Interviewer: What surface does the binder cover on this target, a cyclic di-GMP receptor with an atypical PilZ domain, from Pseudomonadota?

Designer: A mostly helical stretch and an adjoining loop, where nonpolar side chains lie among charged ones. The binding effects I describe are predictions from scoring modelled interfaces, so neither structures nor outcomes are measured.

Interviewer: Here is the target sequence: MVSTLSWQLNMQIKQLQVAYAPEHDRILMRINSAENQEVRVWLTRRMVRMLIPSLDEMMQKLLASDRPLNDEGRKALLEMSREVSLYSADFKSPFQDKNTTTPLGADPLLITQIELRPSGEAHNTDLVLKLVAGTGKGFEMRMAEQLQHGFADLLIKTCGQADWGLHFKSTSSIIERPETRHLN

And the starting design, a 64-residue minibinder: DEDDEAVKKRAEKMKKYFKKLYKHSDPKDKEIILELIEEFIEKFVKINPKLKEFFKNWKEFIEE

Here is the predicted structure of the unmutated complex.
Amino acid sequence: MVSTLSWQLNMQIKQLQVAYAPEHDRILMRINSAENQEVRVWLTRRMVRMLIPSLDEMMQKLLASDRPLNDEGRKALLEMSREVSLYSADFKSPFQDKNTTTPLGADPLLITQIELRPSGEAHNTDLVLKLVAGTGKGFEMRMAEQLQHGFADLLIKTCGQADWGLHFKSTSSIIERPETRHLN
Amino acid sequence: DEDDEAVKKRAEKMKKYFKKLYKHSDPKDKEIILELIEEFIEKFVKINPKLKEFFKNWKEFIEE
């Protein structure tokens, strides 16, 4: 049941897009590579409800590392880091969707299992996100800190559009966002 | 290109986080925390130099 994961780690992430799909009541997540590969997945309310707090908690721990911070300090550090990251982030470049191949299929995979772990390397804030469908198909992607902040921000705002009644602390931002976060 | 009011609000938000970080640190660690805040200010000003004016009084603000 895990044989499909070995070939999915070769994709070098270039862009990430999320959009709420009302007909499916799900978030469509699209990830592409510089080699014109694209992975498509559905994230349900249940998956996002678990993912966002787990991502924030892991980021707080990694960012704080050996710093002498209590819980409130770690939260403030995350918020400051997020504001810097989002201030410099590129949300304006259009998602590349021409001439792509879909190694996990053209139809989005319905994600039923999410794992989030640190890279394991000293002094490294990268996270590895593993997404697996009920069929056993899935992939892993390595996220540098910049992508972690952008991913969290996109998910939280898209959840607000879904009107799922989810509440996430410390998610406010004053950075203007491009309208391209939604599917066509 | 953010207008001046948006830049001011961003700076005010960041100074609140600086204050929270400073007030929640142990007295023995205060200098390390001040250095961390200075690093963030440098990052922000590098992205948008207009923030420099709005950060000038940050030390006084966090000690209030």

How do they meet?

Designer: The target's loop runs from Arg67 to Asn70, and the helical surface continues from Glu72 to Ser88. The binder lays its first two helices against them. Its Leu21 and Phe40 touch the target's Met80, while its Arg10 and Lys13 form salt bridges with the target's Glu83. Each candidate is compared with the parent sequence, the best design so far.

Interviewer: Take Phe44Leu with Ile47Leu, both in the binder's second helix.

Designer: This candidate is superior by the score and becomes the parent sequence. Leu44 keeps the target's Val84 and Tyr87 but leaves Glu83, while Leu47 touches Tyr87 and Ser88 as isoleucine did. Leucine suits helices and may fit this patch more comfortably, though neither edit can take the credit alone.

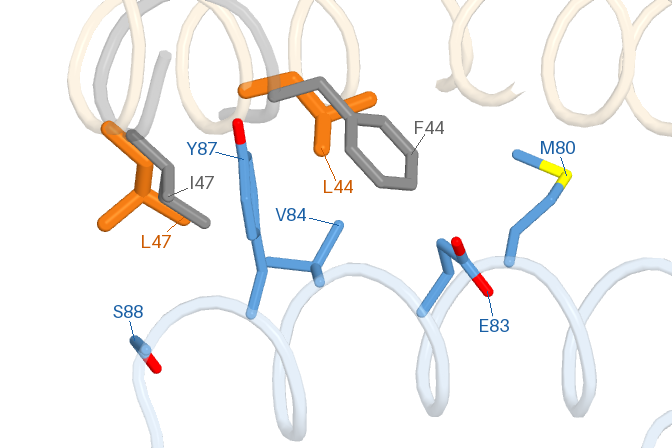
Phe44Leu and Ile47Leu by the target's Val84 and Tyr87, with old side chains gray, new ones orange and target residues blue. Throughout, dashed lines are the polar contacts of just the one model drawn; the discussion ignores those that don't recur across predictions.

Interviewer: What about Leu21Trp and His24Tyr, in the first helix?

Designer: Expect a much weaker binder. Trp21 gives up the target's Leu69 and Gly73 while reaching Leu77 and Ile174. Tyr24 leaves Asn70 and Glu72 and only grazes Arg177. The binder's Lys13 also loses its salt bridge, so the larger rings may disturb the fit well beyond their own positions.

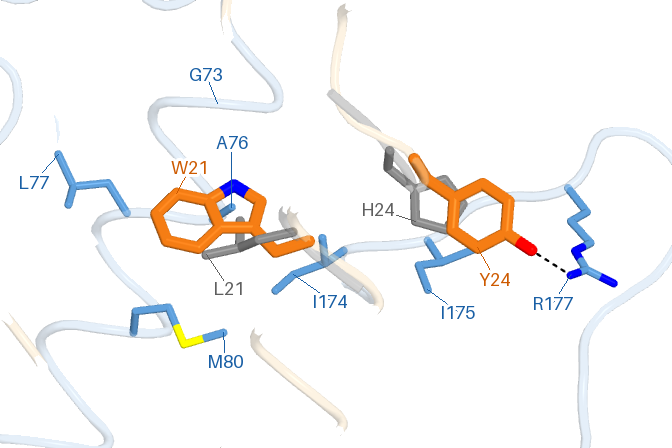
Leu21Trp and His24Tyr with the target's Met80, Ile174 and Arg177, the old binder laid onto the new pose.

Interviewer: And Phe18Trp with Phe40Ile?

Designer: It is far inferior by the score. Both phenylalanines touch the target's Met80 in the parent sequence, and Phe40 also covers Leu77, Ser81 and Val84. The candidate has no reliable placement, so I have no new contacts to explain the result.

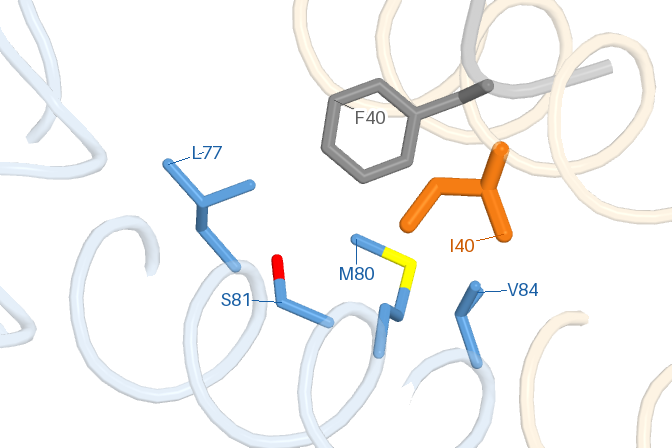
Phe40Ile with the target's Leu77, Met80, Ser81 and Val84.

Interviewer: How do Leu36Glu and Leu47Gln fare in the second helix?

Designer: The expectation is a weaker binder. Glu36 makes a salt bridge with the target's Arg67, where leucine simply rested against it. Gln47 hydrogen-bonds to the backbone of Val84 and keeps Tyr87, but leaves Ser88. Polar groups give up water to make such bonds, which may not repay the lost nonpolar packing.

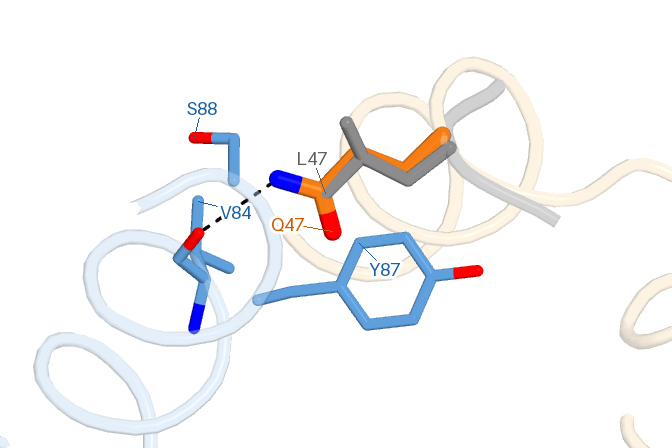
Leu47Gln near the target's Val84, Tyr87 and Ser88.

Interviewer: What happens with Arg10Tyr and Leu36Gln?

Designer: By the score, that is greatly inferior. Tyr10 keeps the target's Tyr87 and reaches Ile175 and Pro178, but cannot replace arginine's salt bridge to Glu83. Gln36 keeps Arg67 and adds Leu77. The binder shifts and its Lys13 loses Glu83 too, suggesting that this charge pairing helps position it.

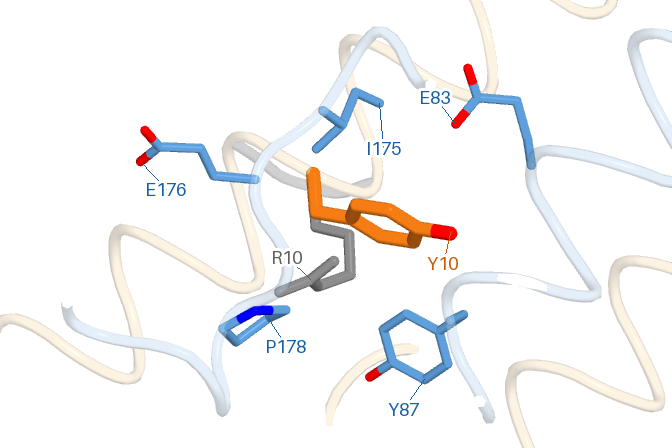
Arg10Tyr with the target's Glu83, Tyr87, Ile175 and Pro178, the old binder laid onto the new pose.

Interviewer: Consider Glu2Tyr, near the binder's start, and Leu51Ile, in its third helix.

Designer: The score is essentially unchanged, so the parent sequence stays. Tyr2 still touches the target's Tyr87 but without glutamate's hydrogen bond, and Ile51 loses leucine's contact with that ring. These contacts seem peripheral.

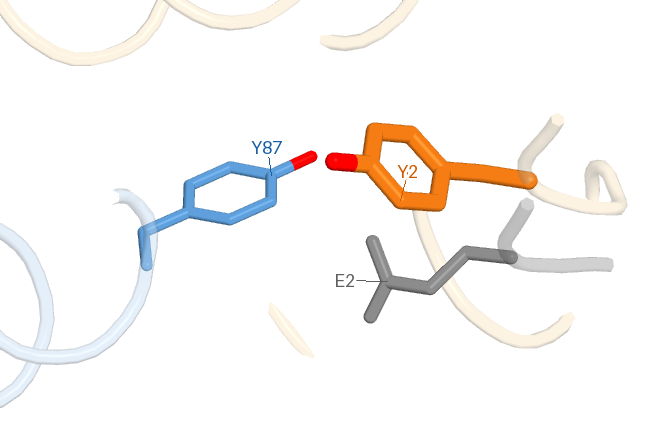
Glu2Tyr beside the target's Tyr87.

Interviewer: What of His24Asn with Leu47Ile, which restores the original isoleucine?

Designer: A far weaker binder is expected. Asn24 makes no lasting contact where histidine met the target's Asn70 and Glu72, while Ile47 keeps Tyr87 and Ser88. The binder shifts, and its Arg10 and Lys13 both lose their bridges to the target's Glu83. I cannot pin that on either edit.

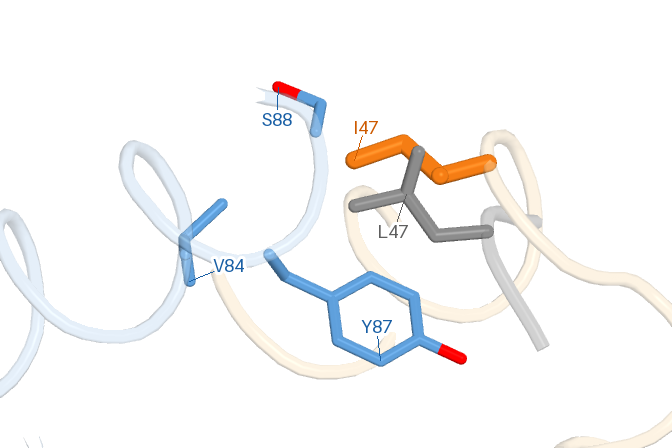
Leu47Ile with the target's Val84, Tyr87 and Ser88.

Interviewer: And His24Gln with Phe40Trp?

Designer: This one is also far inferior by the score. No trustworthy pose emerges to compare with histidine's hold on the target's Asn70 and Glu72, or phenylalanine's around Met80. Tryptophan may be too bulky there, but that is conjecture.

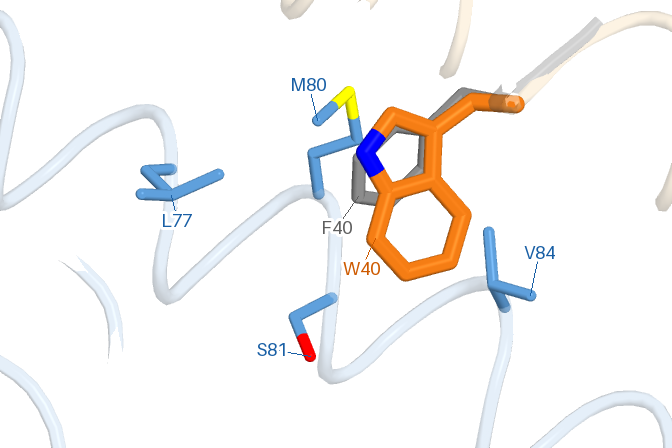
Phe40Trp with the target's Leu77, Met80, Ser81 and Val84.

Interviewer: How about Tyr17Arg, in the first helix, with Leu44Tyr?

Designer: They are expected to give a much weaker binder. Arg17 forms a salt bridge with the target's Glu79 but abandons Met80, which tyrosine touched. Tyr44 keeps Val84 and Tyr87. The binder moves, and its Leu21 loses the target's Leu69. Covering Met80 may matter more than adding a charge pair.

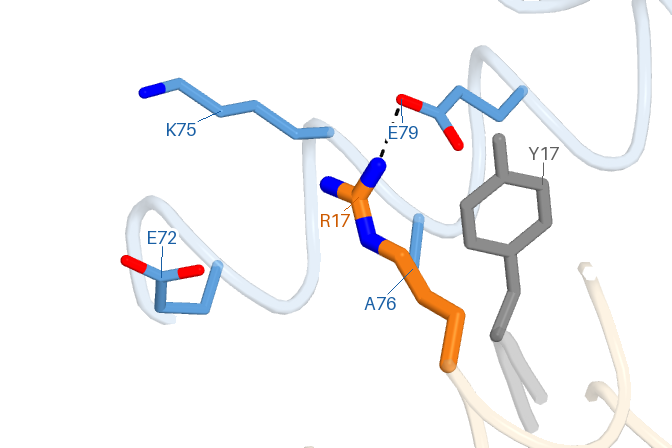
Tyr17Arg near the target's Ala76 and Glu79, the old binder laid onto the new pose.

Interviewer: Suppose Leu21Ala is paired with Leu44Phe.

Designer: The score rates that far inferior. Leu21 spans the target's Leu69, Gly73, Ala76 and Met80, whereas alanine reaches only Ala76. Phe44 regains its original contact with Glu83, yet the binder shifts and its Arg10 loses its salt bridge. Alanine probably leaves a gap in the nonpolar interface.

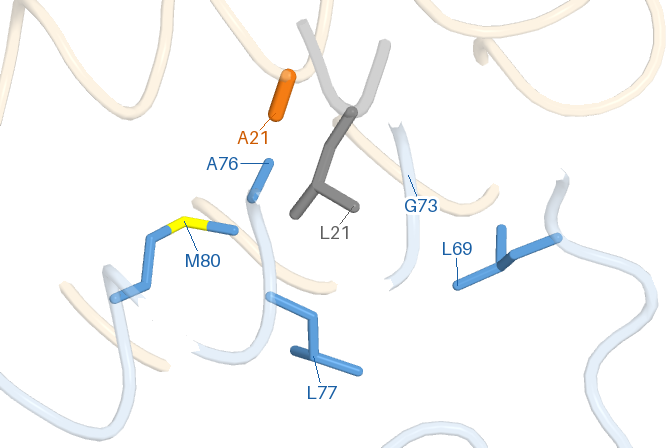
Leu21Ala with the target's Leu69, Gly73, Ala76 and Met80.

Interviewer: What do His24Leu and Leu36Asp do?

Designer: This candidate is expected to be a much weaker binder. Leu24 keeps the target's Glu72 but trades Asn70 for Gly73, and Asp36 forms a salt bridge with Arg67. Again an acid at 36 accompanies a setback, perhaps from lost packing, and aspartate is also a poor helix former. Leucine may meanwhile suit the polar Asn70 less well.

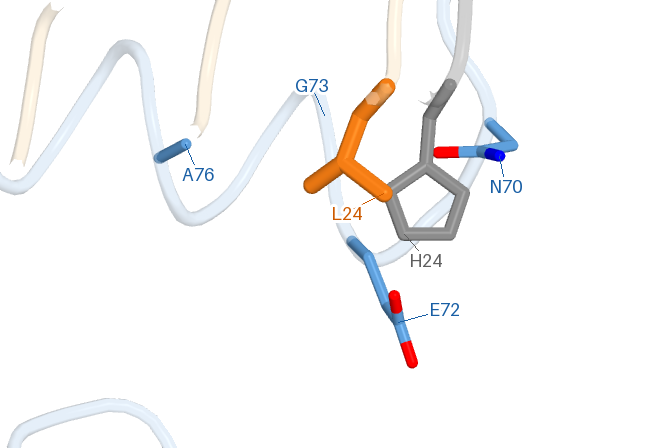
His24Leu near the target's Asn70, Glu72 and Gly73.

Interviewer: And Leu21Ala together with Leu44Glu?

Designer: Far inferior by the score, and the binder's position is too uncertain to read contacts. Both leucines cover nonpolar target surface, around Met80 and Val84 respectively. Shrinking one and charging the other plausibly removes support in both places.

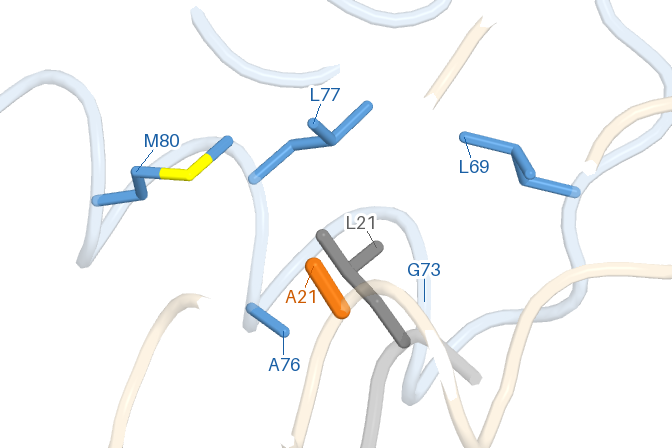
Leu21Ala with the target's Leu69, Ala76, Leu77 and Met80.

Interviewer: Where do Tyr17Val and Phe40Ile lead?

Designer: To what is expected to be a far weaker binder. Val17 keeps the target's Glu79 and Met80, but Ile40 retains only Met80, losing Leu77, Ser81 and Val84. The binder's Arg10 loses its salt bridge, and its Lys13 approaches the target's like-charged Arg82. Isoleucine seems too small to cover what the ring did.

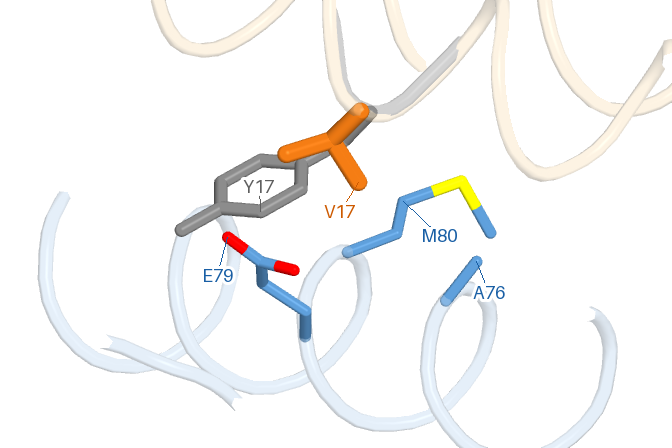
Tyr17Val with the target's Ala76, Glu79 and Met80, the old binder laid onto the new pose.

Interviewer: What about Tyr17Leu with Phe40Tyr?

Designer: This is expected to be a stronger binder, and it becomes the parent sequence. Leu17 keeps the target's Glu79 and Met80, and Tyr40 keeps Leu77, Met80, Ser81 and Val84. Tyrosine preserves the flat ring, and leucine favors a helix more than valine does. With the same partners as before, though, the contacts explain neither the gain nor which edit supplies it.

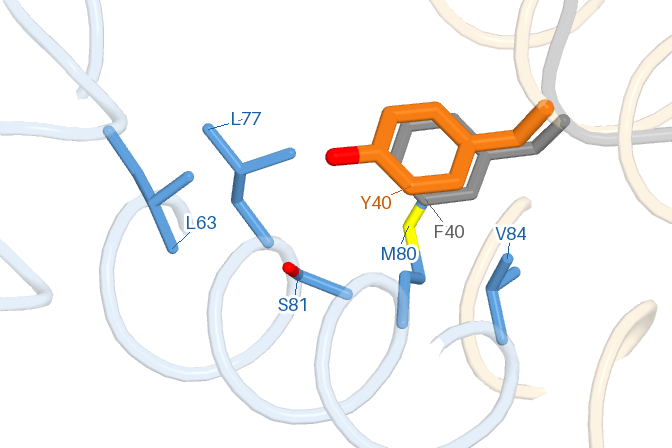
Phe40Tyr with the target's Leu63, Leu77, Met80, Ser81 and Val84.

Interviewer: How do Ser25Met, in the loop after the first helix, and Leu36Ile compare?

Designer: They are about level by the score, and are not carried forward. Neither serine nor methionine at 25 holds a steady target contact. Ile36 keeps the target's Arg67 but loses Leu77, while the binder's Glu39 gains a salt bridge to Arg67. Another nonpolar side chain seems acceptable at 36.

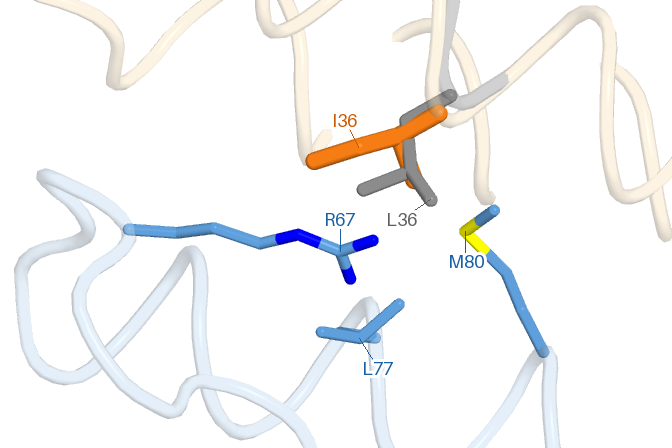
Leu36Ile with the target's Arg67, Leu77 and Met80.

Interviewer: And His24Asn with Ser25Met?

Designer: Predicted binding is about the same, leaving the parent sequence in place. Asn24 keeps the target's Asn70 and Glu72 and adds a hydrogen bond to Asn70, while Met25 just brushes Pro68 and Leu69. Asparagine can therefore be tolerated here, so its earlier setback probably depends on the accompanying edit or the surrounding sequence.

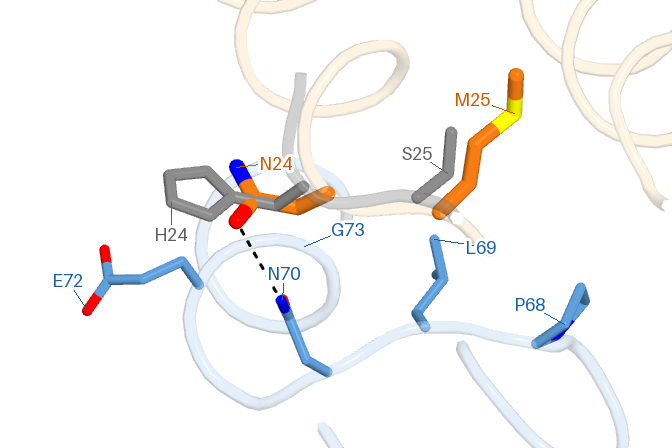
His24Asn and Ser25Met beside the target's Pro68, Leu69, Asn70 and Glu72.

Interviewer: Which design comes out best overall?

Designer: The one carrying Tyr17Leu, Phe40Tyr, Phe44Leu and Ile47Leu. It is far superior to the start by the score, and its interface is predicted with confidence. Its sequence is: DEDDEAVKKRAEKMKKLFKKLYKHSDPKDKEIILELIEEYIEKLVKLNPKLKEFFKNWKEFIEE

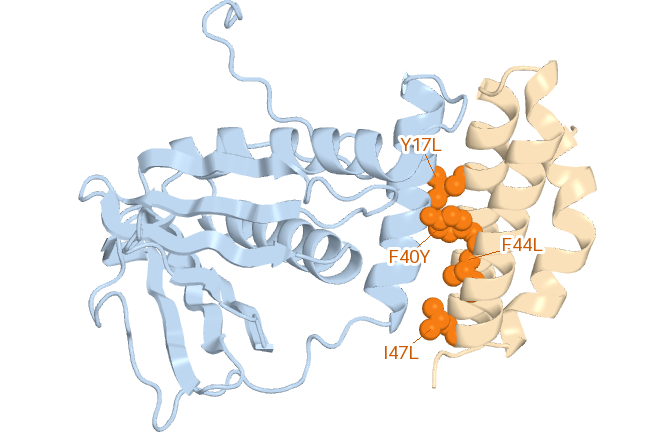
The whole final complex, with the target pale blue, the binder pale orange and side chains that differ from the start as orange spheres.

Interviewer: So what does this target want from a binder?

Designer: The predictions favor well-fitted nonpolar cover over the target's Leu77, Met80, Val84 and Tyr87. On the binder, that means leucines at 17, 21, 44 and 47, with Phe18 and a single aromatic ring at 40, tyrosine in the best design. They also favor positive charges at binder positions 10 and 13 facing the target's Glu83, leucine or isoleucine at 36 against Arg67, and histidine or, in some settings, asparagine at 24 beside Asn70.

Since the edits come in pairs, individual blame remains an inference. Still, the predictions argue against shrinking 21 or 40, putting tryptophan at either, and trading nonpolar packing at 17, 36 or 47 for a new salt bridge or hydrogen bond.